Fitting a helical minibinder to an Exiguobacterium globin

This site on a globin from Exiguobacterium mixes oily side chains with charged ones, many of them arginines, across several helices and loops. A binder has to cover nonpolar surface without stripping water from polar groups that it cannot then pair. Every structure and binding outcome described here is a computational prediction, with no measurement behind it.

The target sequence is: MLYEDLGQKDALEQLVTRFYNRVYTDDVLRPLFPPDRQRVEQAQIRFLIQLTGGPKQYDGQDERMNLAMIHRLLPIKEVHAVRWIELMTLTIEETIEDTEAATRLIERLRIGAFNVLRICDAHQNG

The starting minibinder, 92 residues long, is: MFEDIRRRLREFERRAGPEAREVIRSLRGNVDAFEETLRRVSPERREEQIEFAEFLLGLQMQMLEILSGADREEAERIIREFFEEVKRLLRQ

This is the structural model for those sequences.
Amino acid sequence: MLYEDLGQKDALEQLVTRFYNRVYTDDVLRPLFPPDRQRVEQAQIRFLIQLTGGPKQYDGQDERMNLAMIHRLLPIKEVHAVRWIELMTLTIEETIEDTEAATRLIERLRIGAFNVLRICDAHQNG
Amino acid sequence: MFEDIRRRLREFERRAGPEAREVIRSLRGNVDAFEETLRRVSPERREEQIEFAEFLLGLQMQMLEILSGADREEAERIIREFFEEVKRLLRQ
Repeated sequence: MLYEDLGQKDALEQLVTRFYNRVYTDDVLRPLFPPDRQRVEQAQIRFLIQLTGGPKQYDGQDERMNLAMIHRLLPIKEVHAVRWIELMTLTIEETIEDTEAATRLIERLRIGAFNVLRICDAHQNG
Repeated sequence: MFEDIRRRLREFERRAGPEAREVIRSLRGNVDAFEETLRRVSPERREEQIEFAEFLLGLQMQMLEILSGADREEAERIIREFFEEVKRLLRQ
């Protein structure tokens, strides 16, 4: 499955660490993220494990875990989602050796990121 | 593909309150994405796409928290019917 093709949890952890090195120095994204980077990274790792079909992160699905991740990205605009995808794409390409798996992950992240953007837009305006 | 779902989304959009706008837009994005996926997915990747569809269903259901009454009920029906149809087609 995609999770295994990427290199499982160890690969996703390396990806997340490298990604957040970029995020916390990026002028566009940095203001959206709280100082507790470790907590952000752990939430992102759990999100990616679920996105790629890996082991469930809590007893069969914690809808509030997904919502908590979305709340960290409020108030997200389209420019932030685009920048997020740009930095994640660069990081995936440098971290994941299996180029087919990397492409599949990037495709899922584009869809997932715009779903998250729409949830945050709705929440902010509602 | 998904012509009935798209028609129901247009009808819903005409009468729904402004809070439903982002729910409808997000669902349209998923309809477009899975239409493309279904045209090109190889048989050995279908189970991965079912798992991904279930993940996106969860995200779409979370958006219902901003809706109430008839708008919430209609959005929920359309969302559930769409994702059940996606899974059905992936299992063919």

The binder meets the globin with its second and third helices. Edits are always to the binder, and each mutant is compared with the working design, the best one up to that point.

R45→W, in helix 3, is predicted to diminish binding sharply. The arginine forms a salt bridge with target D5 and lies against target R104, whereas the mutant cannot be placed on the globin with confidence. A bulky aromatic ring may fit poorly in this charged patch. The starting design stays.

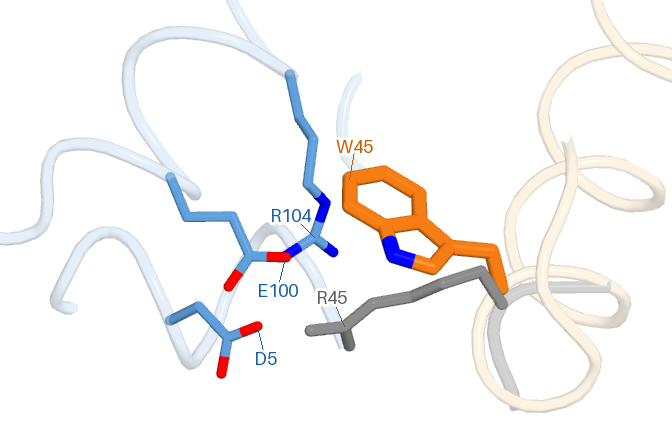
R45→W overlaid on the earlier pose, with the old side chain in gray, the new one in orange and target D5, E100 and R104 in blue. Each close-up shows one of several predicted models, with close polar atoms joined by dashes; the description keeps to bonds found in a majority of the models.

F55→D/L56→R scores far below the working design. These helix 3 residues cover nonpolar surface, F55 against target F47, Q50 and L51, and L56 against target I111. The mutant has no reliable docking. Burying charges there is probably costly, though the effects of the two edits cannot be separated.

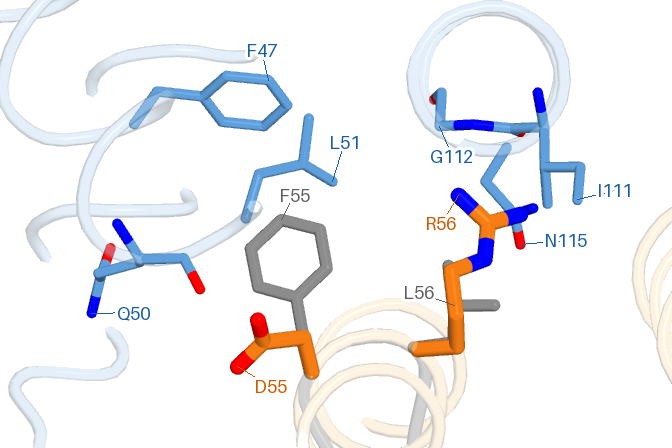
F55→D/L56→R overlaid on the earlier pose, near target F47, Q50, L51 and I111.

Q62→G is predicted to boost binding greatly. The helix 3 glutamine only grazes target L67, and the glycine only grazes target M65, but the whole binder shifts. Its E22 trades a salt bridge with target R118 for one with R72 and leaves the like-charged D121. Binder R45 pairs with target E100, and binder E51 hydrogen bonds to the backbone of target G53. Removing the side chain may let the helices settle more favorably. This mutant becomes the working design.

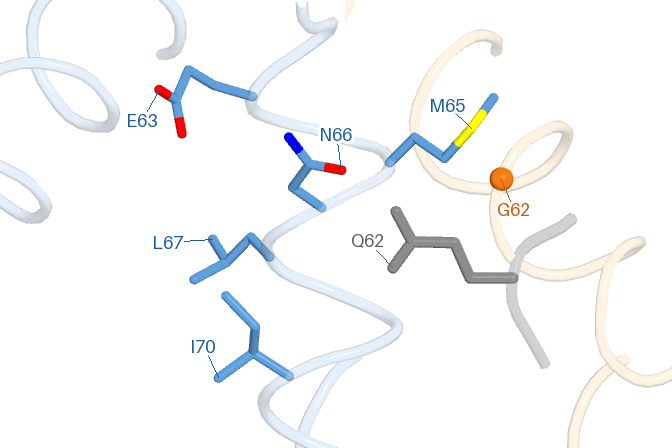
Q62→G beside target M65, N66 and L67.

E54→K gives a much poorer predicted binder, whose position on the globin is uncertain. The glutamate, in helix 3, has no lasting target contact, so contacts do not explain the loss.

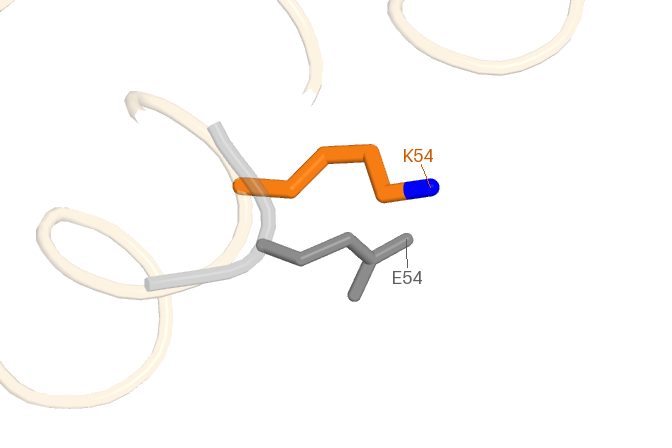
E54→K overlaid on the earlier pose, with no target residue near enough to draw.

L59→Q, also in helix 3, is predicted to be very damaging here. The leucine brushes target R64 and N115, while the glutamine finds no steady partner. The binder shifts, separating its E22 and I66 from target R72 and loosening its E48 from target L2. Those losses may account for the drop, and leucine stays.

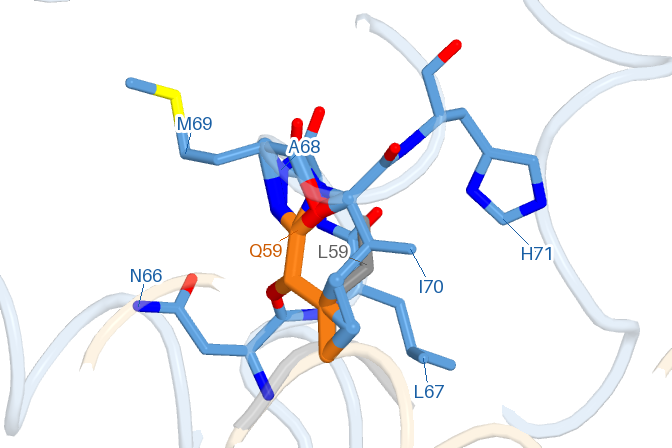
L59→Q near target N66, L67 and A68, with the old binder overlaid on the new pose.

T37→I scores above the working design and is carried forward. The helix 2 threonine makes no consistent contact, while isoleucine just reaches target I111. Extra nonpolar surface may help, but so light a touch is a thin explanation, especially as the binder gives up E22's salt bridge to target R72 and R25's packing against target R118.

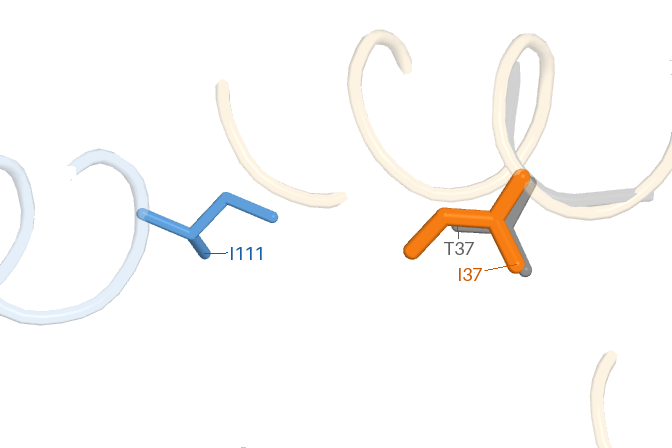
T37→I beside target I111.

With E65→V, predicted binding diminishes steeply and no dependable complex emerges. This helix 3 glutamate has no regular partner on the globin, which leaves the cause unclear.

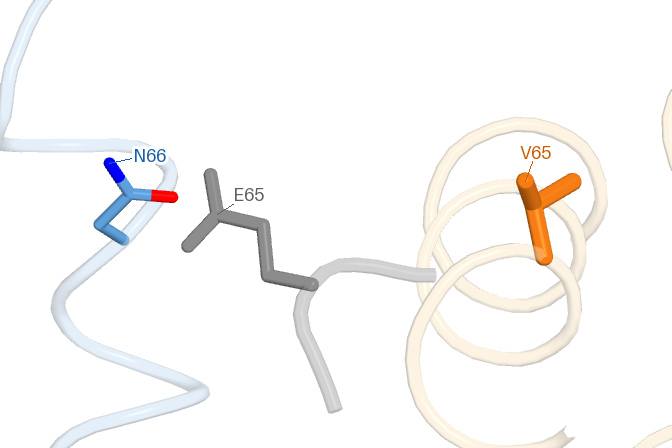
E65→V overlaid on the earlier pose, near target N66.

The F55→L mutant is a far poorer predicted binder. Phenylalanine rests against target F47, Q50 and L51, and with leucine the docking becomes uncertain. Since leucine is also hydrophobic, the ring's size and flat shape probably matter.

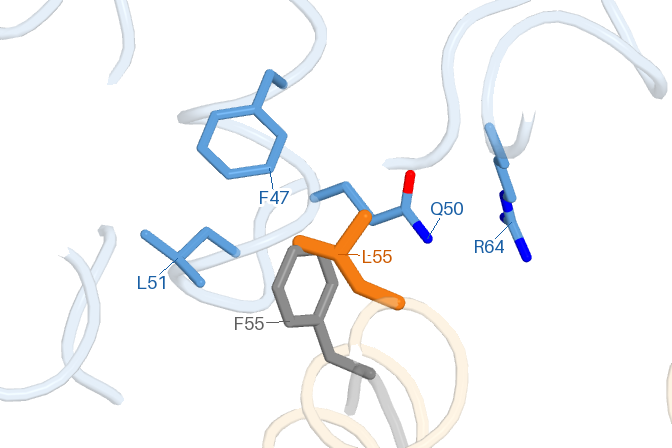
F55→L among target F47, Q50, L51 and R64.

E47→L is predicted to be tolerated, with no clear gain. Either side chain at this helix 3 position merely skims target M1, which suggests that neither contributes much. The glutamate stays.

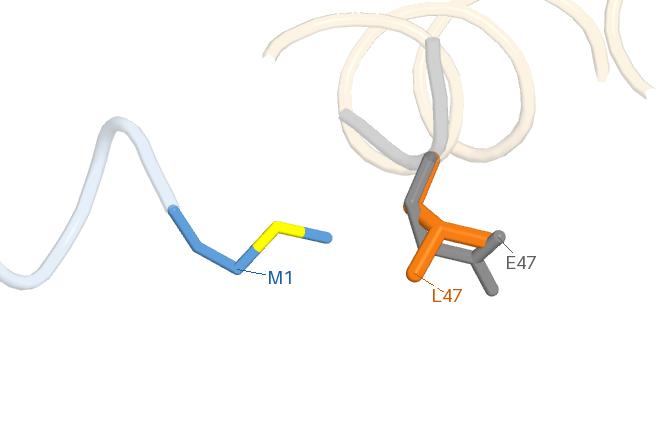
E47→L beside target M1.

L59→Q, now made in the design carrying I37, is predicted to be advantageous and is kept. This time the glutamine hydrogen bonds to the backbone of target M65 and L67, with a further backbone hydrogen bond involving target N66. An amide suits exposed backbone because it can both donate and accept. Binder E22 regains target R72, and binder S26 and M63 meet target I119 and A68 respectively, although target N115 and I111 lose binder N30 and L56. The two backgrounds differ only at position 37, so the glutamine's value appears to depend on a pose that supplies it with partners.

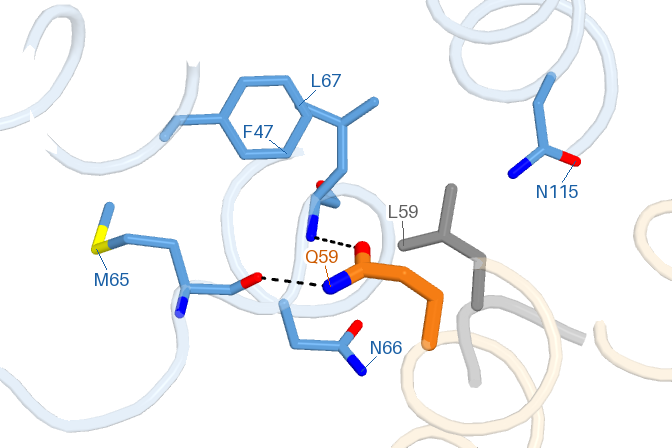
L59→Q with target M65, N66, L67 and N115.

F52→Q scores far below the working design. The helix 3 ring lies against target R108 and I111, and without it the binder has no convincing placement. A polar amide probably cannot replace a broad face that covers both an isoleucine and the flank of an arginine.

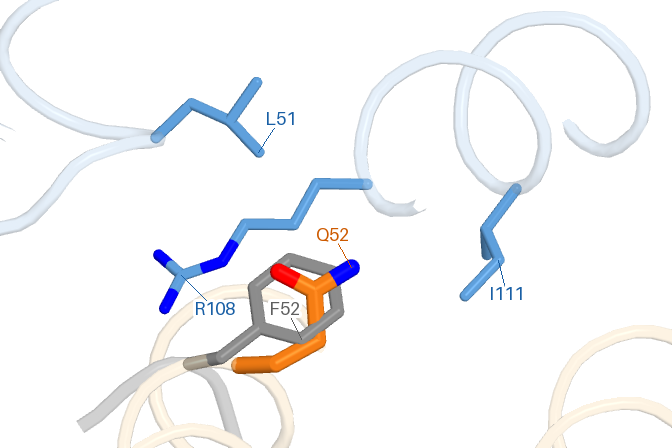
F52→Q near target L51, R108 and I111.

I66→D is predicted to be severely damaging. The isoleucine, further along helix 3, nestles against target M69 and R72, while the mutant finds no well-defined pose. Aspartate might seem a natural partner for arginine, but this spot appears to need nonpolar packing.

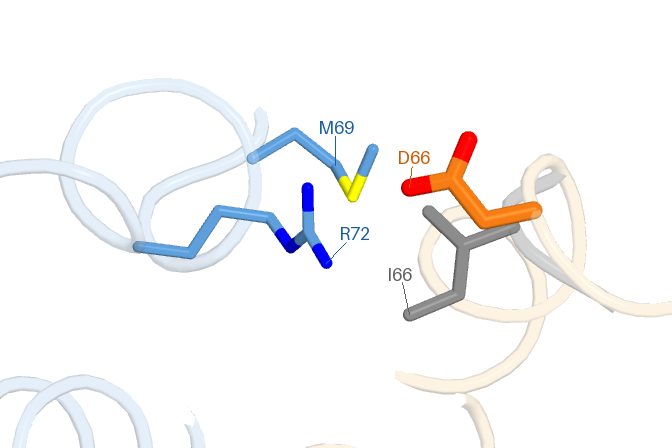
I66→D overlaid on the earlier pose, beside target M69 and R72.

R25→V/M63→L makes a better predicted binder, and both edits are carried forward. In helix 2, valine gives up the arginine's salt bridge to target D121, keeps contact with A122 and adds R118. In helix 3, leucine touches target A68 and I119 just as methionine does. Binder R21 also gains target A122, and binder E22 gains target I119. Closer packing along this target helix may be the benefit, but neither edit can be credited alone.

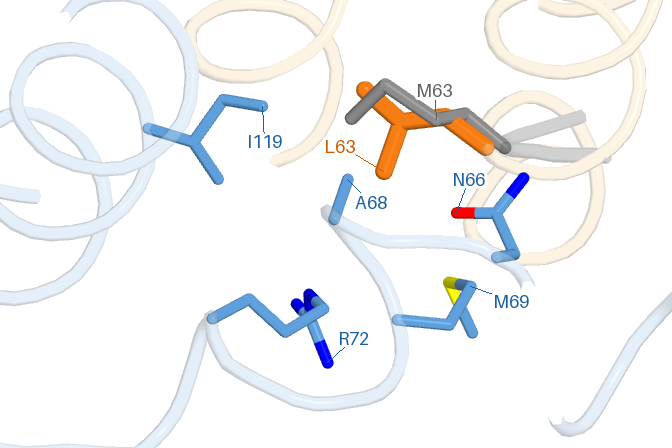
M63→L near target A68, M69, R72 and I119.

R45→E scores level with the working design and is not adopted. Arginine pairs with target E100 but sits near the like-charged R104, whereas glutamate only grazes R104. Lost attraction and relieved repulsion may roughly cancel.

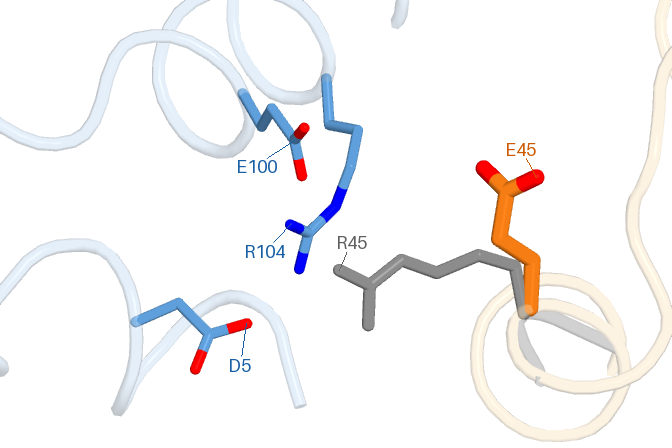
R45→E with target D5, E100 and R104.

A33→D leaves predicted binding about the same. Both side chains at this helix 2 position lean on target I111, and binder S26 gains a backbone hydrogen bond with target N115. The carboxylate may stay within reach of water. Alanine is retained.

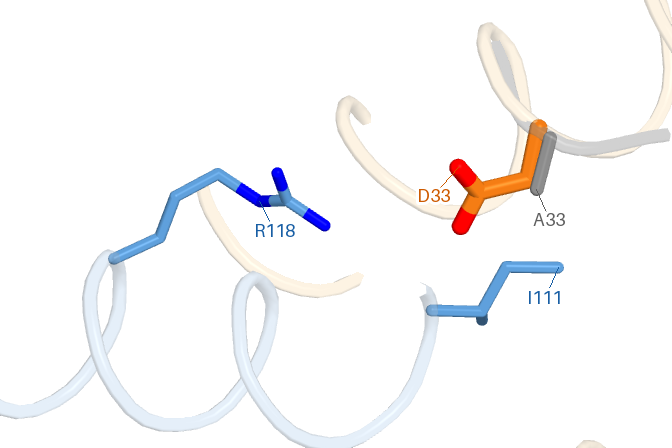
A33→D beside target I111 and R118.

S26→E is predicted to be tolerated but brings no advantage, so serine stays. This helix 2 position keeps its contact with target I119 and loses its hydrogen bond to N115. Binder N30 bonds to that asparagine instead and binder V25 reaches target I119, which may compensate.

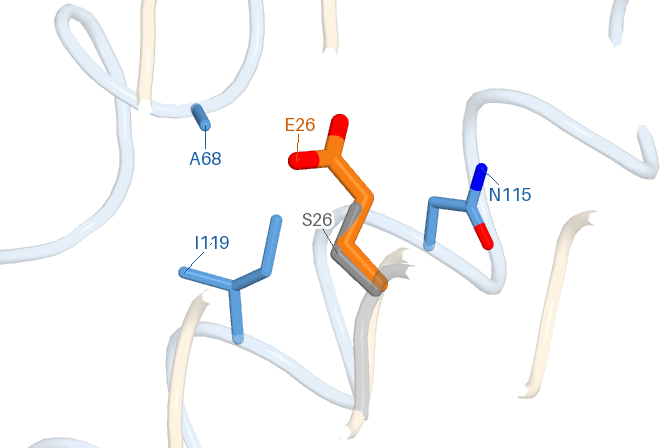
S26→E near target A68, N115 and I119.

The R45→D mutant scores about even with the working design, which stands. Aspartate holds neither of the arginine's contacts, target E100 and R104, so these seem dispensable in this pose.

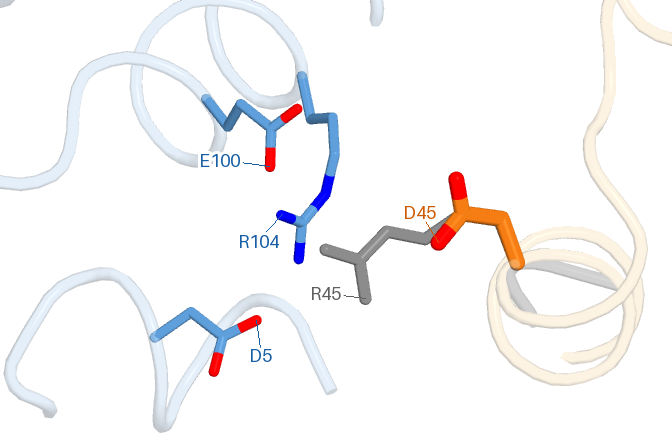
R45→D with target D5, E100 and R104.

E47→W is predicted to diminish binding. Tryptophan loses the glutamate's faint contact with target M1. Binder E48 loses its packing and hydrogen bond with target L2, and binder R45 no longer rests on target R104. The large ring may disturb its neighbors by more than is regained as binder R40 pairs with target E107 and binder F52 meets target L51.

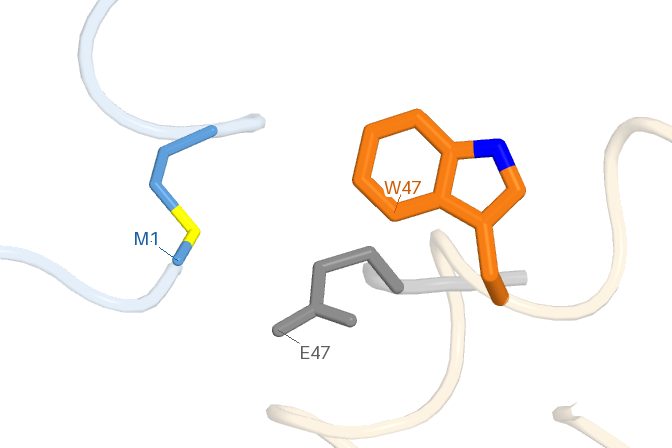
E47→W beside target M1.

I37→W/F55→W yields a much poorer predicted binder. W55 still meets target F47, Q50 and L51, and W37 only brushes target E107 and I111, but binder A33 comes away from target I111 and binder I66 from target R72. Added bulk may prop the interface apart, and either edit could be responsible.

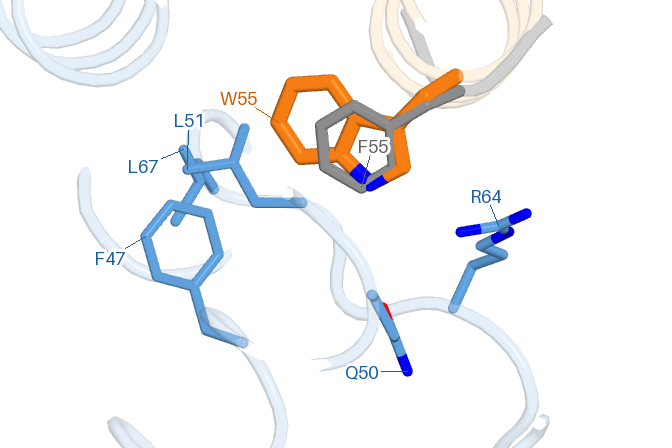
F55→W among target F47, Q50, L51, R64 and L67.

The best design overall carries R25→V/T37→I/L59→Q/Q62→G/M63→L. It scores far above the start and has a confidently predicted interface.

Its sequence is: MFEDIRRRLREFERRAGPEAREVIVSLRGNVDAFEEILRRVSPERREEQIEFAEFLLGQQMGLLEILSGADREEAERIIREFFEEVKRLLRQ

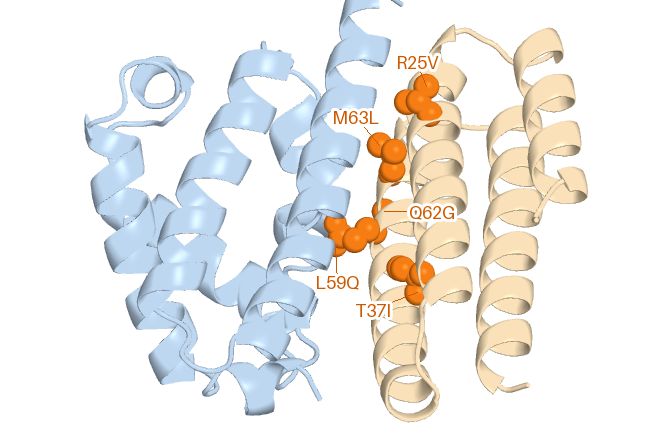
The final complex, with the target in pale blue, the binder in pale orange and side chains that differ from the start as orange spheres.

Against this globin, the predictions favor a nonpolar stripe along binder helix 3: phenylalanine at 52 for target R108 and I111, phenylalanine at 55 for target F47, Q50 and L51, and isoleucine at 66 for target M69 and R72. They also favor glycine at 62, isoleucine at 37, and valine at 25 together with leucine at 63. Polar residues frame this packing, with binder E22, E48 and E51 paired to target R72, R104 and R108 respectively, and glutamine at 59 helping where the pose lets it reach the target's backbone.

The predictions argue against polar or charged replacements in the stripe, a smaller side chain at 55, and tryptophan at 45, at 47, or at 37 and 55 together. Binder positions 26, 33 and 45 accept acidic residues without gain. Binder E54 and E65 are best left alone, even though neither has a steady hold on the target.